The target is a DUF3293 domain-containing protein from Leptospira.

Target sequence: MDSYLKTRYLVFEPNLSIFAESFNPTLDRFLKEHGKKEWAYLTAFNPRSEVISSEKNRRRNDELKQELDGYSIFEGEGKGDDPDWIPESSFLVLGISERKAILLGKKFQQNAILIGRIGCRSKLKFLY

Starting binder sequence: SEDAYLEEFDEILRRSVADGITEAEAEALFALLFVDEFGGENSPLFKRLRKIFMARLEELKRQ

The two are predicted to dock like this:
């Protein structure tokens, strides 16, 4: 739990840093600019938090990106405190419902996803 | 329209209060969401609406 609170969920463009269980007014303005009220931060890297090859991770993220067709997505990476853990290439997804984000997280065997709504704290949602 | 802003404003604020927003966070949220709509932080309109926003916040917290 504590490591999840220190993980930086980075978005490259626009340059945003998101942390679990916290308000992010800059992200809220970004949501408003796009006319959206909900968001998720998703990756297909390292299913069940088990390290797999870079090639498999890339292919899994390509598949996730295809599943996100129709959403506004913004590339980034999740970077935790563990120096031995490779940052996980990820997507900030605007306008996605919590239900849909949970379904995608489960499809790609993620133990947790980050979700939120304008004006509210980000939530780390455990799927297992 | 003003009515559209009031409806969106109240919906957002109700959810934020349920989530435990602080006064400082709510002022930042108001500023980031509405400063461009109401003529900047020094605008008399912005300042008046911020007061209304913060008064509504206090009302919702007492529910």
């Amino acid at each position: 739990m504590d490591s999840y609170l220190k993980t930086r969920y980075l978005v490259f463009e626009p340059n945003l840093s998101i942390f679990a269980e916290s308000f992010n007014p800059t992200l809220d303005r970004f949501l408003k600019e796009h006319g959206k009220k909900e968001w998720a931060y998703l990756t297909a890297f390292n299913p069940r938090s088990e390290v797999i090859s870079s090639e498999k991770n890339r292919r899994r993220n390509d598949e996730l990106k295809q599943e996100l067709d129709g959403y506004s997505i913004f590339e980034g990476e999740g970077k935790g405190d563990d120096p031995d853990w490779i940052p996980e290439s990820s997507f900030l997804v605007l306008g996605i419902s919590e239900r849909k984000a949970i379904l995608l997280g489960k499809k790609f065997q993620q133990n947790a996803i980050l979700i939120g709504r304008i004006g509210c704290r980000s939530k780390l949602k455990f799927l297992y | 329209s003003e009515d559209a802003y009031l409806e969106e404003f109240d919906e957002i604020l109700r959810r934020s209060v349920a989530d435990g927003i602080t006064e400082a966070e709510a002022e930042a949220l108001f500023a980031l969401l509405f400063v461009d709509e109401f003529g900047g932080e020094n605008s008399p309109l912005f300042k008046r609406l911020r007061k209304i926003f913060m008064a509504r916040l206090e009302e919702l917290k007492r529910q």

All the structures and binding outcomes here were predicted by computer, and none was measured in an experiment.

The first mutant carried T22S, and it was predicted to hold the target more weakly than the parent, meaning the best design so far. T22 sat in the binder's loop between helices 1 and 2, with no steady contact to the target. With serine there, the complex could not be placed reliably. The contacts did not explain this, though threonine may have helped shape the loop.

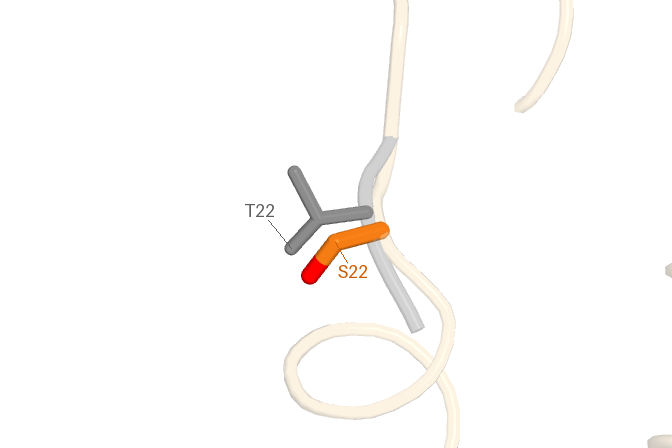
T22S, with no target residue near enough to draw; the close-ups show the old side chain in gray, the new one in orange and target residues in blue. Here and below, any dashes link polar atoms that lie close in one sampled model; the discussion ignores those that don't recur across predictions.

The G20D mutant, set against the parent, was a far weaker binder in the prediction. G20, in the same loop, had made a hydrogen bond from its backbone to the target's R121, and the mutant found no dependable binding position. An aspartate near an arginine might sound attractive, but glycine allows backbone angles that other residues resist, and this turn may have needed them.

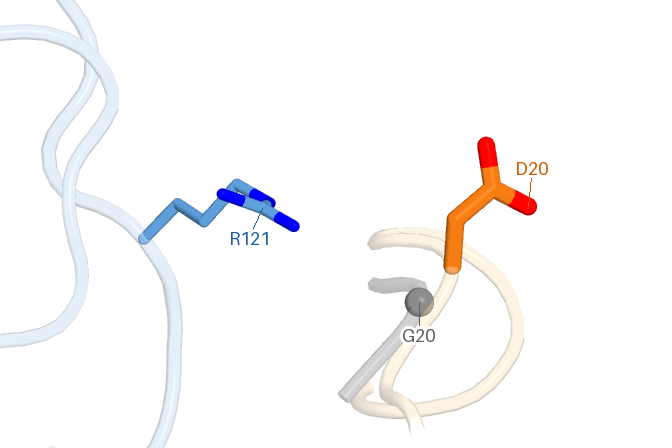
G20D beside the target's R121.

Given E25D, the model expected greatly diminished binding. On binder helix 2, E25 had rested against the target's F23 and formed a salt bridge with R121. Aspartate kept the charge but was one carbon shorter, and the docking became uncertain. The position probably needed glutamate's reach.

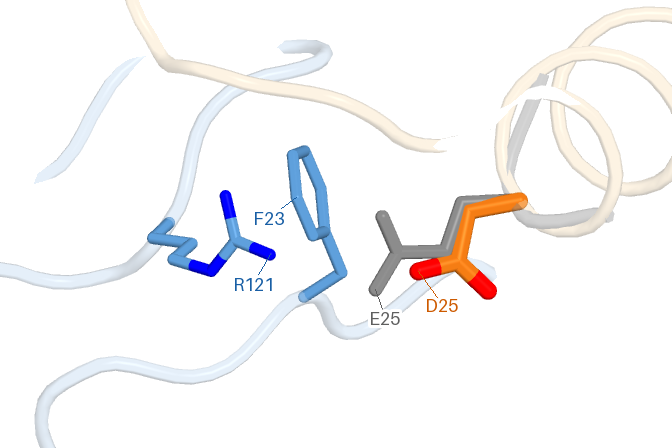
E25D laid onto the parent's pose, with the target's F23 and R121.

With E11S, the predicted hold on the target was weaker. E11, on binder helix 1, had paired with K37 in a target loop. Serine, short and neutral, could not supply that salt bridge, which may be why no clear arrangement of the two proteins emerged.

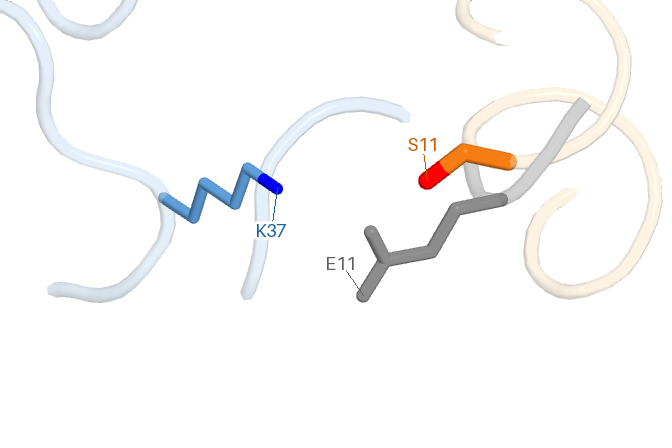
E11S and the target's K37.

The L29Q mutant was computed to bind far more weakly than the parent. L29, on binder helix 2, had lain against the target's D28 and G119. Glutamine brought a polar amide to a spot that apparently suited a hydrocarbon, and the model could no longer settle on a complex.

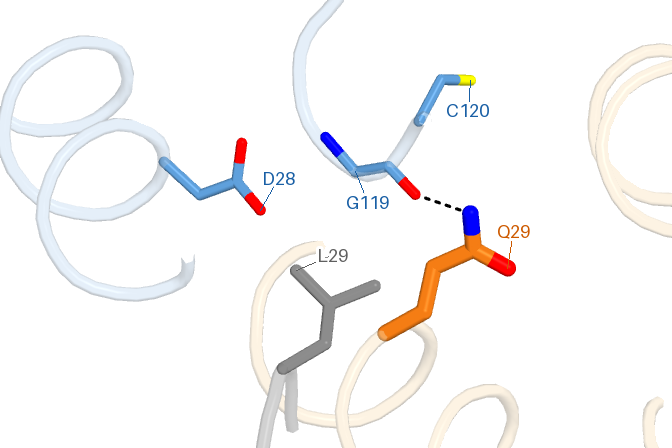
L29Q with the target's D28, G119 and C120.

For D19H, the expected binding was sharply reduced. D19, on binder helix 1, had touched the target's C120 and held R121 through a salt bridge and two hydrogen bonds, one from its own backbone and one to the arginine's. The mutant had no trustworthy pose. Histidine, bulkier and lacking the negative charge, was probably unable to maintain that network.

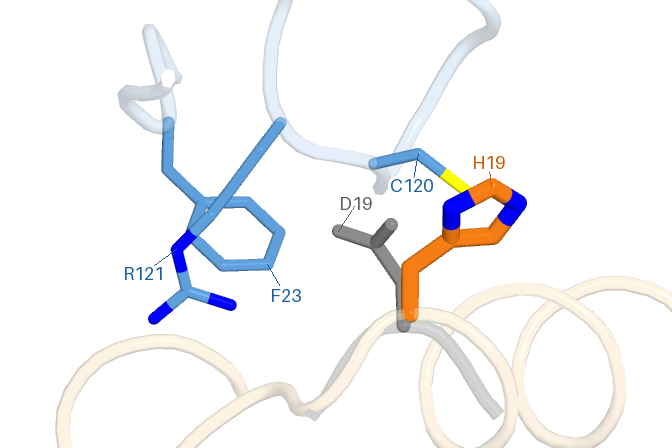
D19H superimposed on the parent's pose, with the target's F23, C120 and R121.

With L33Y in place, the target was predicted to be held much more loosely. L33, on binder helix 2, had nestled against the target's K32 and I118. Tyrosine left the binding position unresolved, perhaps because its large, hydroxyl-tipped ring did not fit where the leucine had.

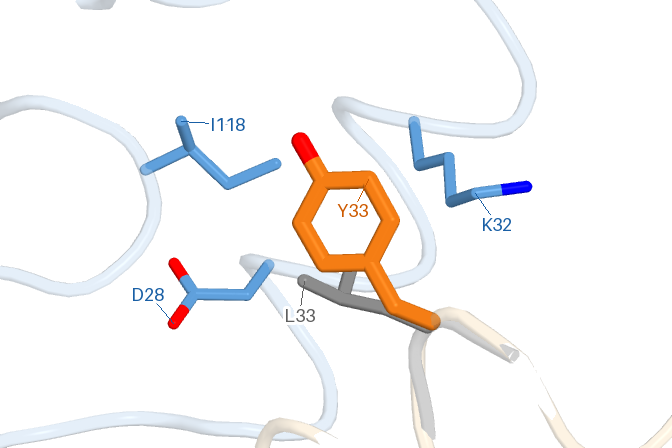
L33Y laid onto the parent's pose, with the target's D28, K32 and I118.

The L33R mutant was a far weaker predicted binder than the parent. It too could not be docked with any certainty. Arginine might have reached the target's D28, but it also put a long, positive side chain where leucine had met K32 and the nonpolar I118, probably a poor exchange.

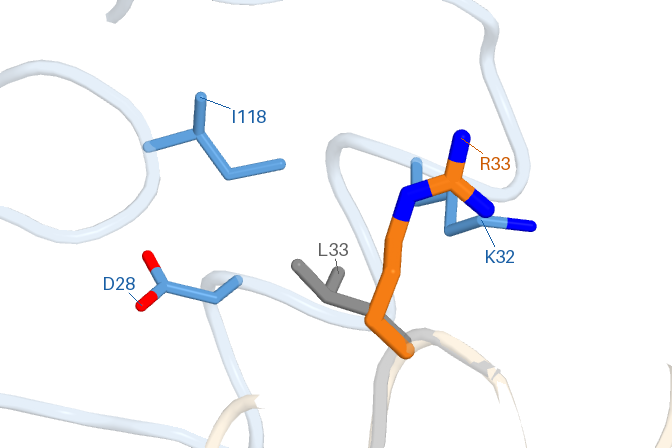
L33R overlaid on the parent's pose, near the target's D28, K32 and I118.

Given L33E, the model expected much poorer binding. A negative charge might have complemented the target's K32, yet again no reliable complex formed. Since an aromatic ring and both charges had all fared badly, the likeliest reading was that this site wanted a nonpolar side chain of about leucine's size and shape.

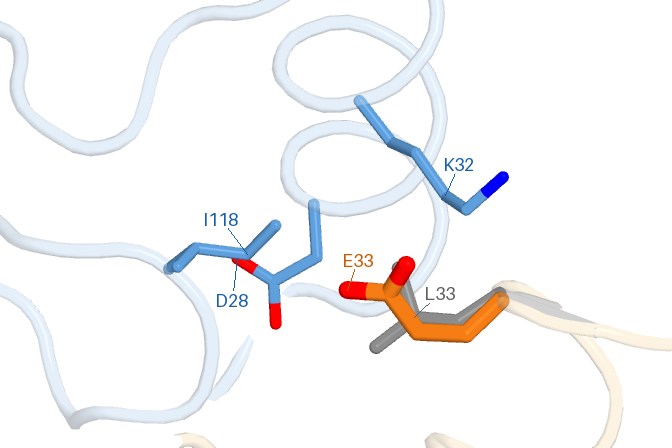
L33E placed on the parent's pose, among the target's D28, K32 and I118.

With F34W, the predicted grip on the target became much tighter, and this mutant became the parent. F34, on binder helix 2, had leaned on the target's K32, and tryptophan did the same. Its broader ring may have covered the lysine better or steadied the binder's own fold, but the contacts alone did not account for so large a gain.

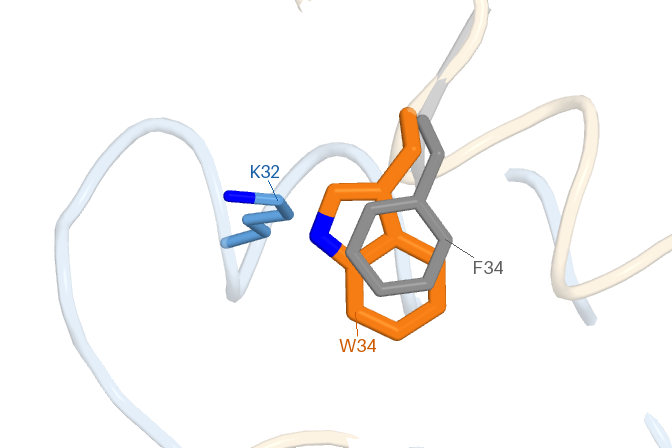
F34W next to the target's K32.

The L6R mutant was modelled as a stronger binder than the parent, and the replacement was carried forward alongside F34W. Neither leucine nor arginine at this position on binder helix 1 touched the target consistently. The benefit was presumably indirect, perhaps because arginine suited a helix rich in acidic residues.

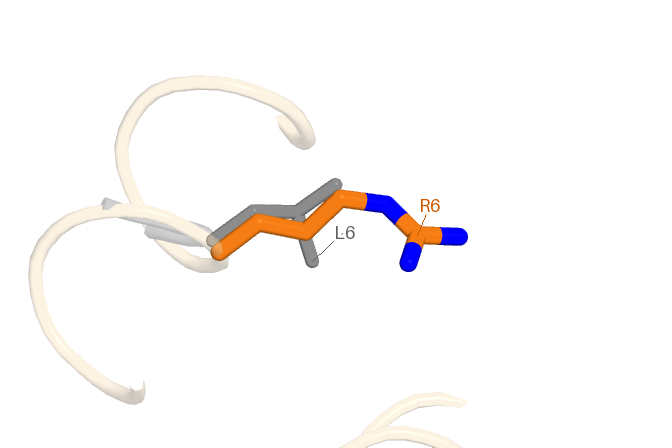
L6R, with no target residue close enough to be drawn.

For E25Q, the model expected diminished binding. In this parent, the binder's E25 lay against the target's F23 without its earlier salt bridge, and glutamine kept that contact. Elsewhere, the binder's D19 lost its salt bridge to R121 and L29 left F23. In exchange, binder residues E8, R15 and D19 gained contacts with the target's K32, C120 and F23, respectively. Taken with E25D, this suggested that both length and charge mattered here, the charge perhaps helping to position R121.

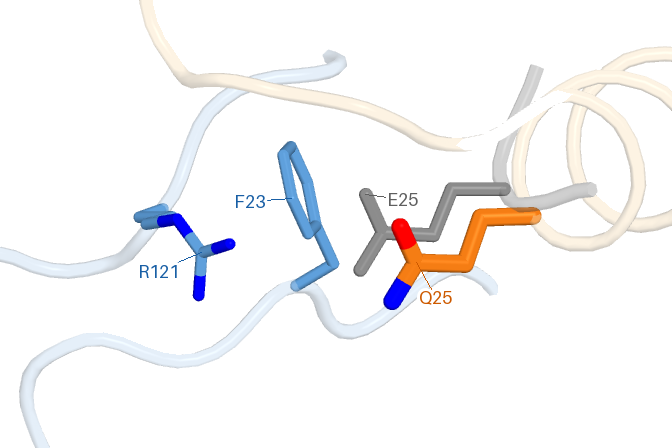
E25Q with the target's F23 and R121.

With E11R, the target was predicted to be held less tightly. The binder's salt bridge to the target's K37 gave way to two positive charges close together. Removing the acid and reversing its charge had now both been costly, which pointed to a preference for a negative partner opposite that lysine.

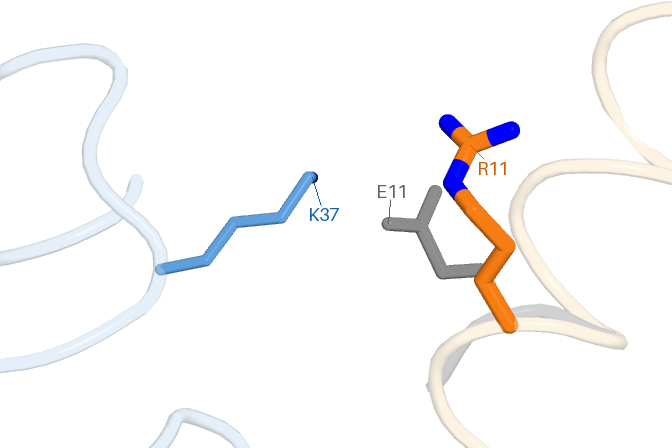
E11R facing the target's K37.

The I21T mutant, compared with the parent, was a much weaker binder by prediction. I21, in the binder's loop, had pressed against the ring of the target's F23. Threonine is branched like isoleucine but smaller and polar, and with it the pose became doubtful. The ring probably needed a fuller hydrophobic partner.

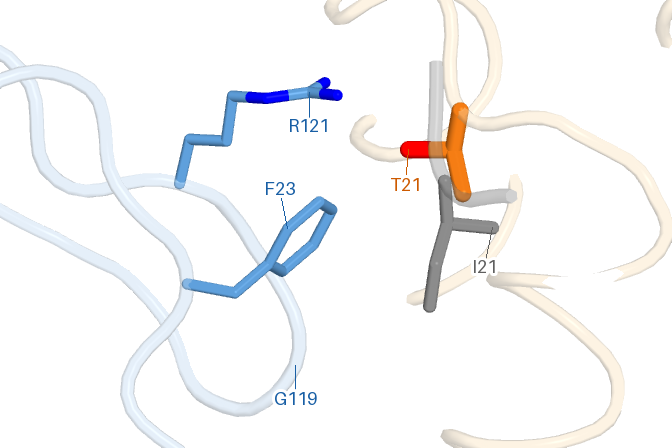
I21T near the target's F23, G119 and R121.

Given L32A, the model expected improved binding, and this mutant became the new parent. L32, on binder helix 2, had lain across P25 and R29 of a target helix. Alanine still touched P25, while its backbone made a hydrogen bond to R29. The binder's E8 also gained a salt bridge to the target's K32, and L33 lost a contact with R29. The smaller side chain may have let the two helices settle together more comfortably.

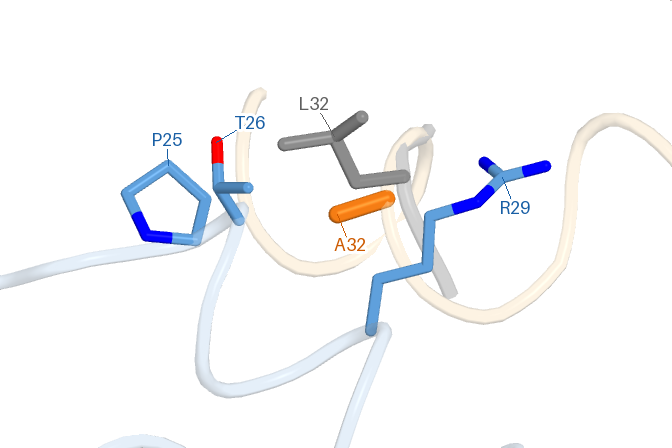
L32A with the target's P25, T26 and R29.

With A32D, the predicted hold on the target was far weaker. Aspartate kept the contact with the target's P25 and formed a hydrogen bond to the backbone of T26, but the bond to R29 disappeared. The binder's R15 gained a contact with C120, while E8 lost its salt bridge to the target's K32. Across leucine, alanine and aspartate, the position seemed to prefer something small and nonpolar, perhaps because a charge was costly to shield from water there.

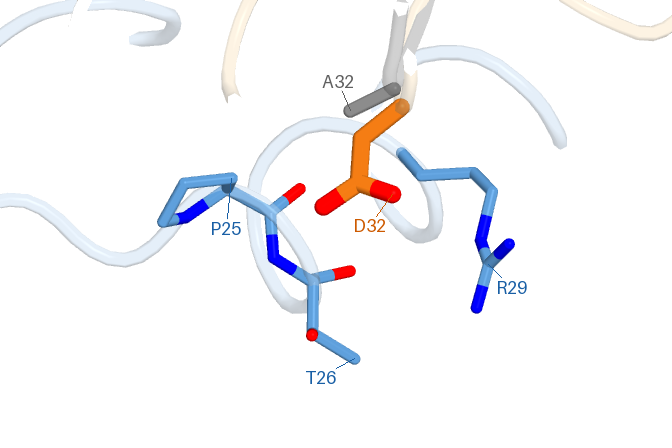
A32D beside the target's P25, T26 and R29.

The S16N mutant was computed to be a far weaker binder than the parent. S16, on binder helix 1, had hydrogen-bonded to the backbone of the target's G119. Asparagine kept that bond and added contacts with F23 and C120, while the binder's E11 gained a salt bridge to R117 and R15 reached C120. However, the binder's D19 lost both its contact with C120 and its hydrogen bond to the R121 backbone, and E8 parted from the target's K32. The larger side chain had probably crowded D19 out of place, at a cost the new contacts could not repay.

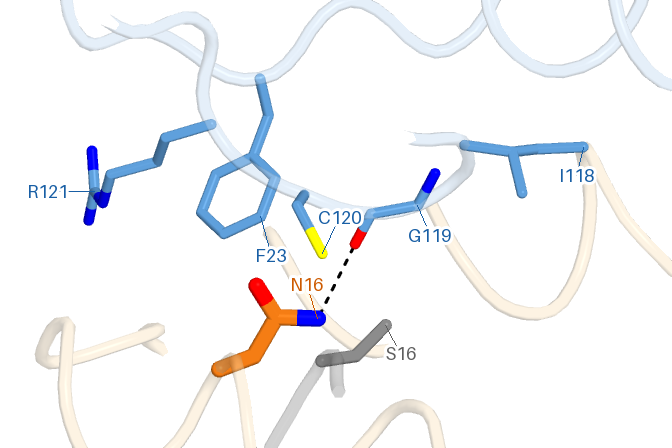
S16N with the target's F23, I118, G119, C120 and R121.

The best design overall therefore combined F34W, L6R and L32A. It was predicted to bind far better than the starting design, with a confidently modelled interface.

Final binder sequence: SEDAYREEFDEILRRSVADGITEAEAEALFAALWVDEFGGENSPLFKRLRKIFMARLEELKRQ

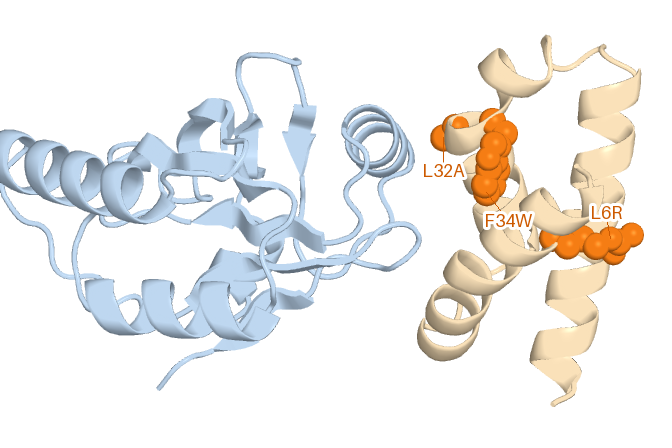
The whole final complex, with the target in pale blue, the binder in pale orange and the side chains that differ from the start as orange spheres.

So what did this target want from a binder? The predictions favored acidic side chains facing its positive ones: the binder's D19 and E25 at the target's R121, and E11 at K37. In the final model, the binder's E8 and E37 also paired with the target's K32, and D36 with R29, although those binder positions were never varied.

The predictions also favored well-fitted hydrophobic residues, with the binder's I21 and L29 against the target's F23, and L33 against K32 and I118. Small side chains did best at binder position 16, where serine bonded to the target's G119 backbone, and at position 32, where alanine met P25. Tryptophan at 34 and arginine at 6 were favored too, though neither showed a steady target contact in the final complex.

The changes to avoid, on these predictions, were shortening, neutralizing or reversing the acids at binder positions 11, 19 and 25, putting polar or charged groups at 21, 29, 32 or 33, and adding bulk at 16. The loop's G20 and T22 were also best left alone, probably because they held the neighboring residues in position against the target.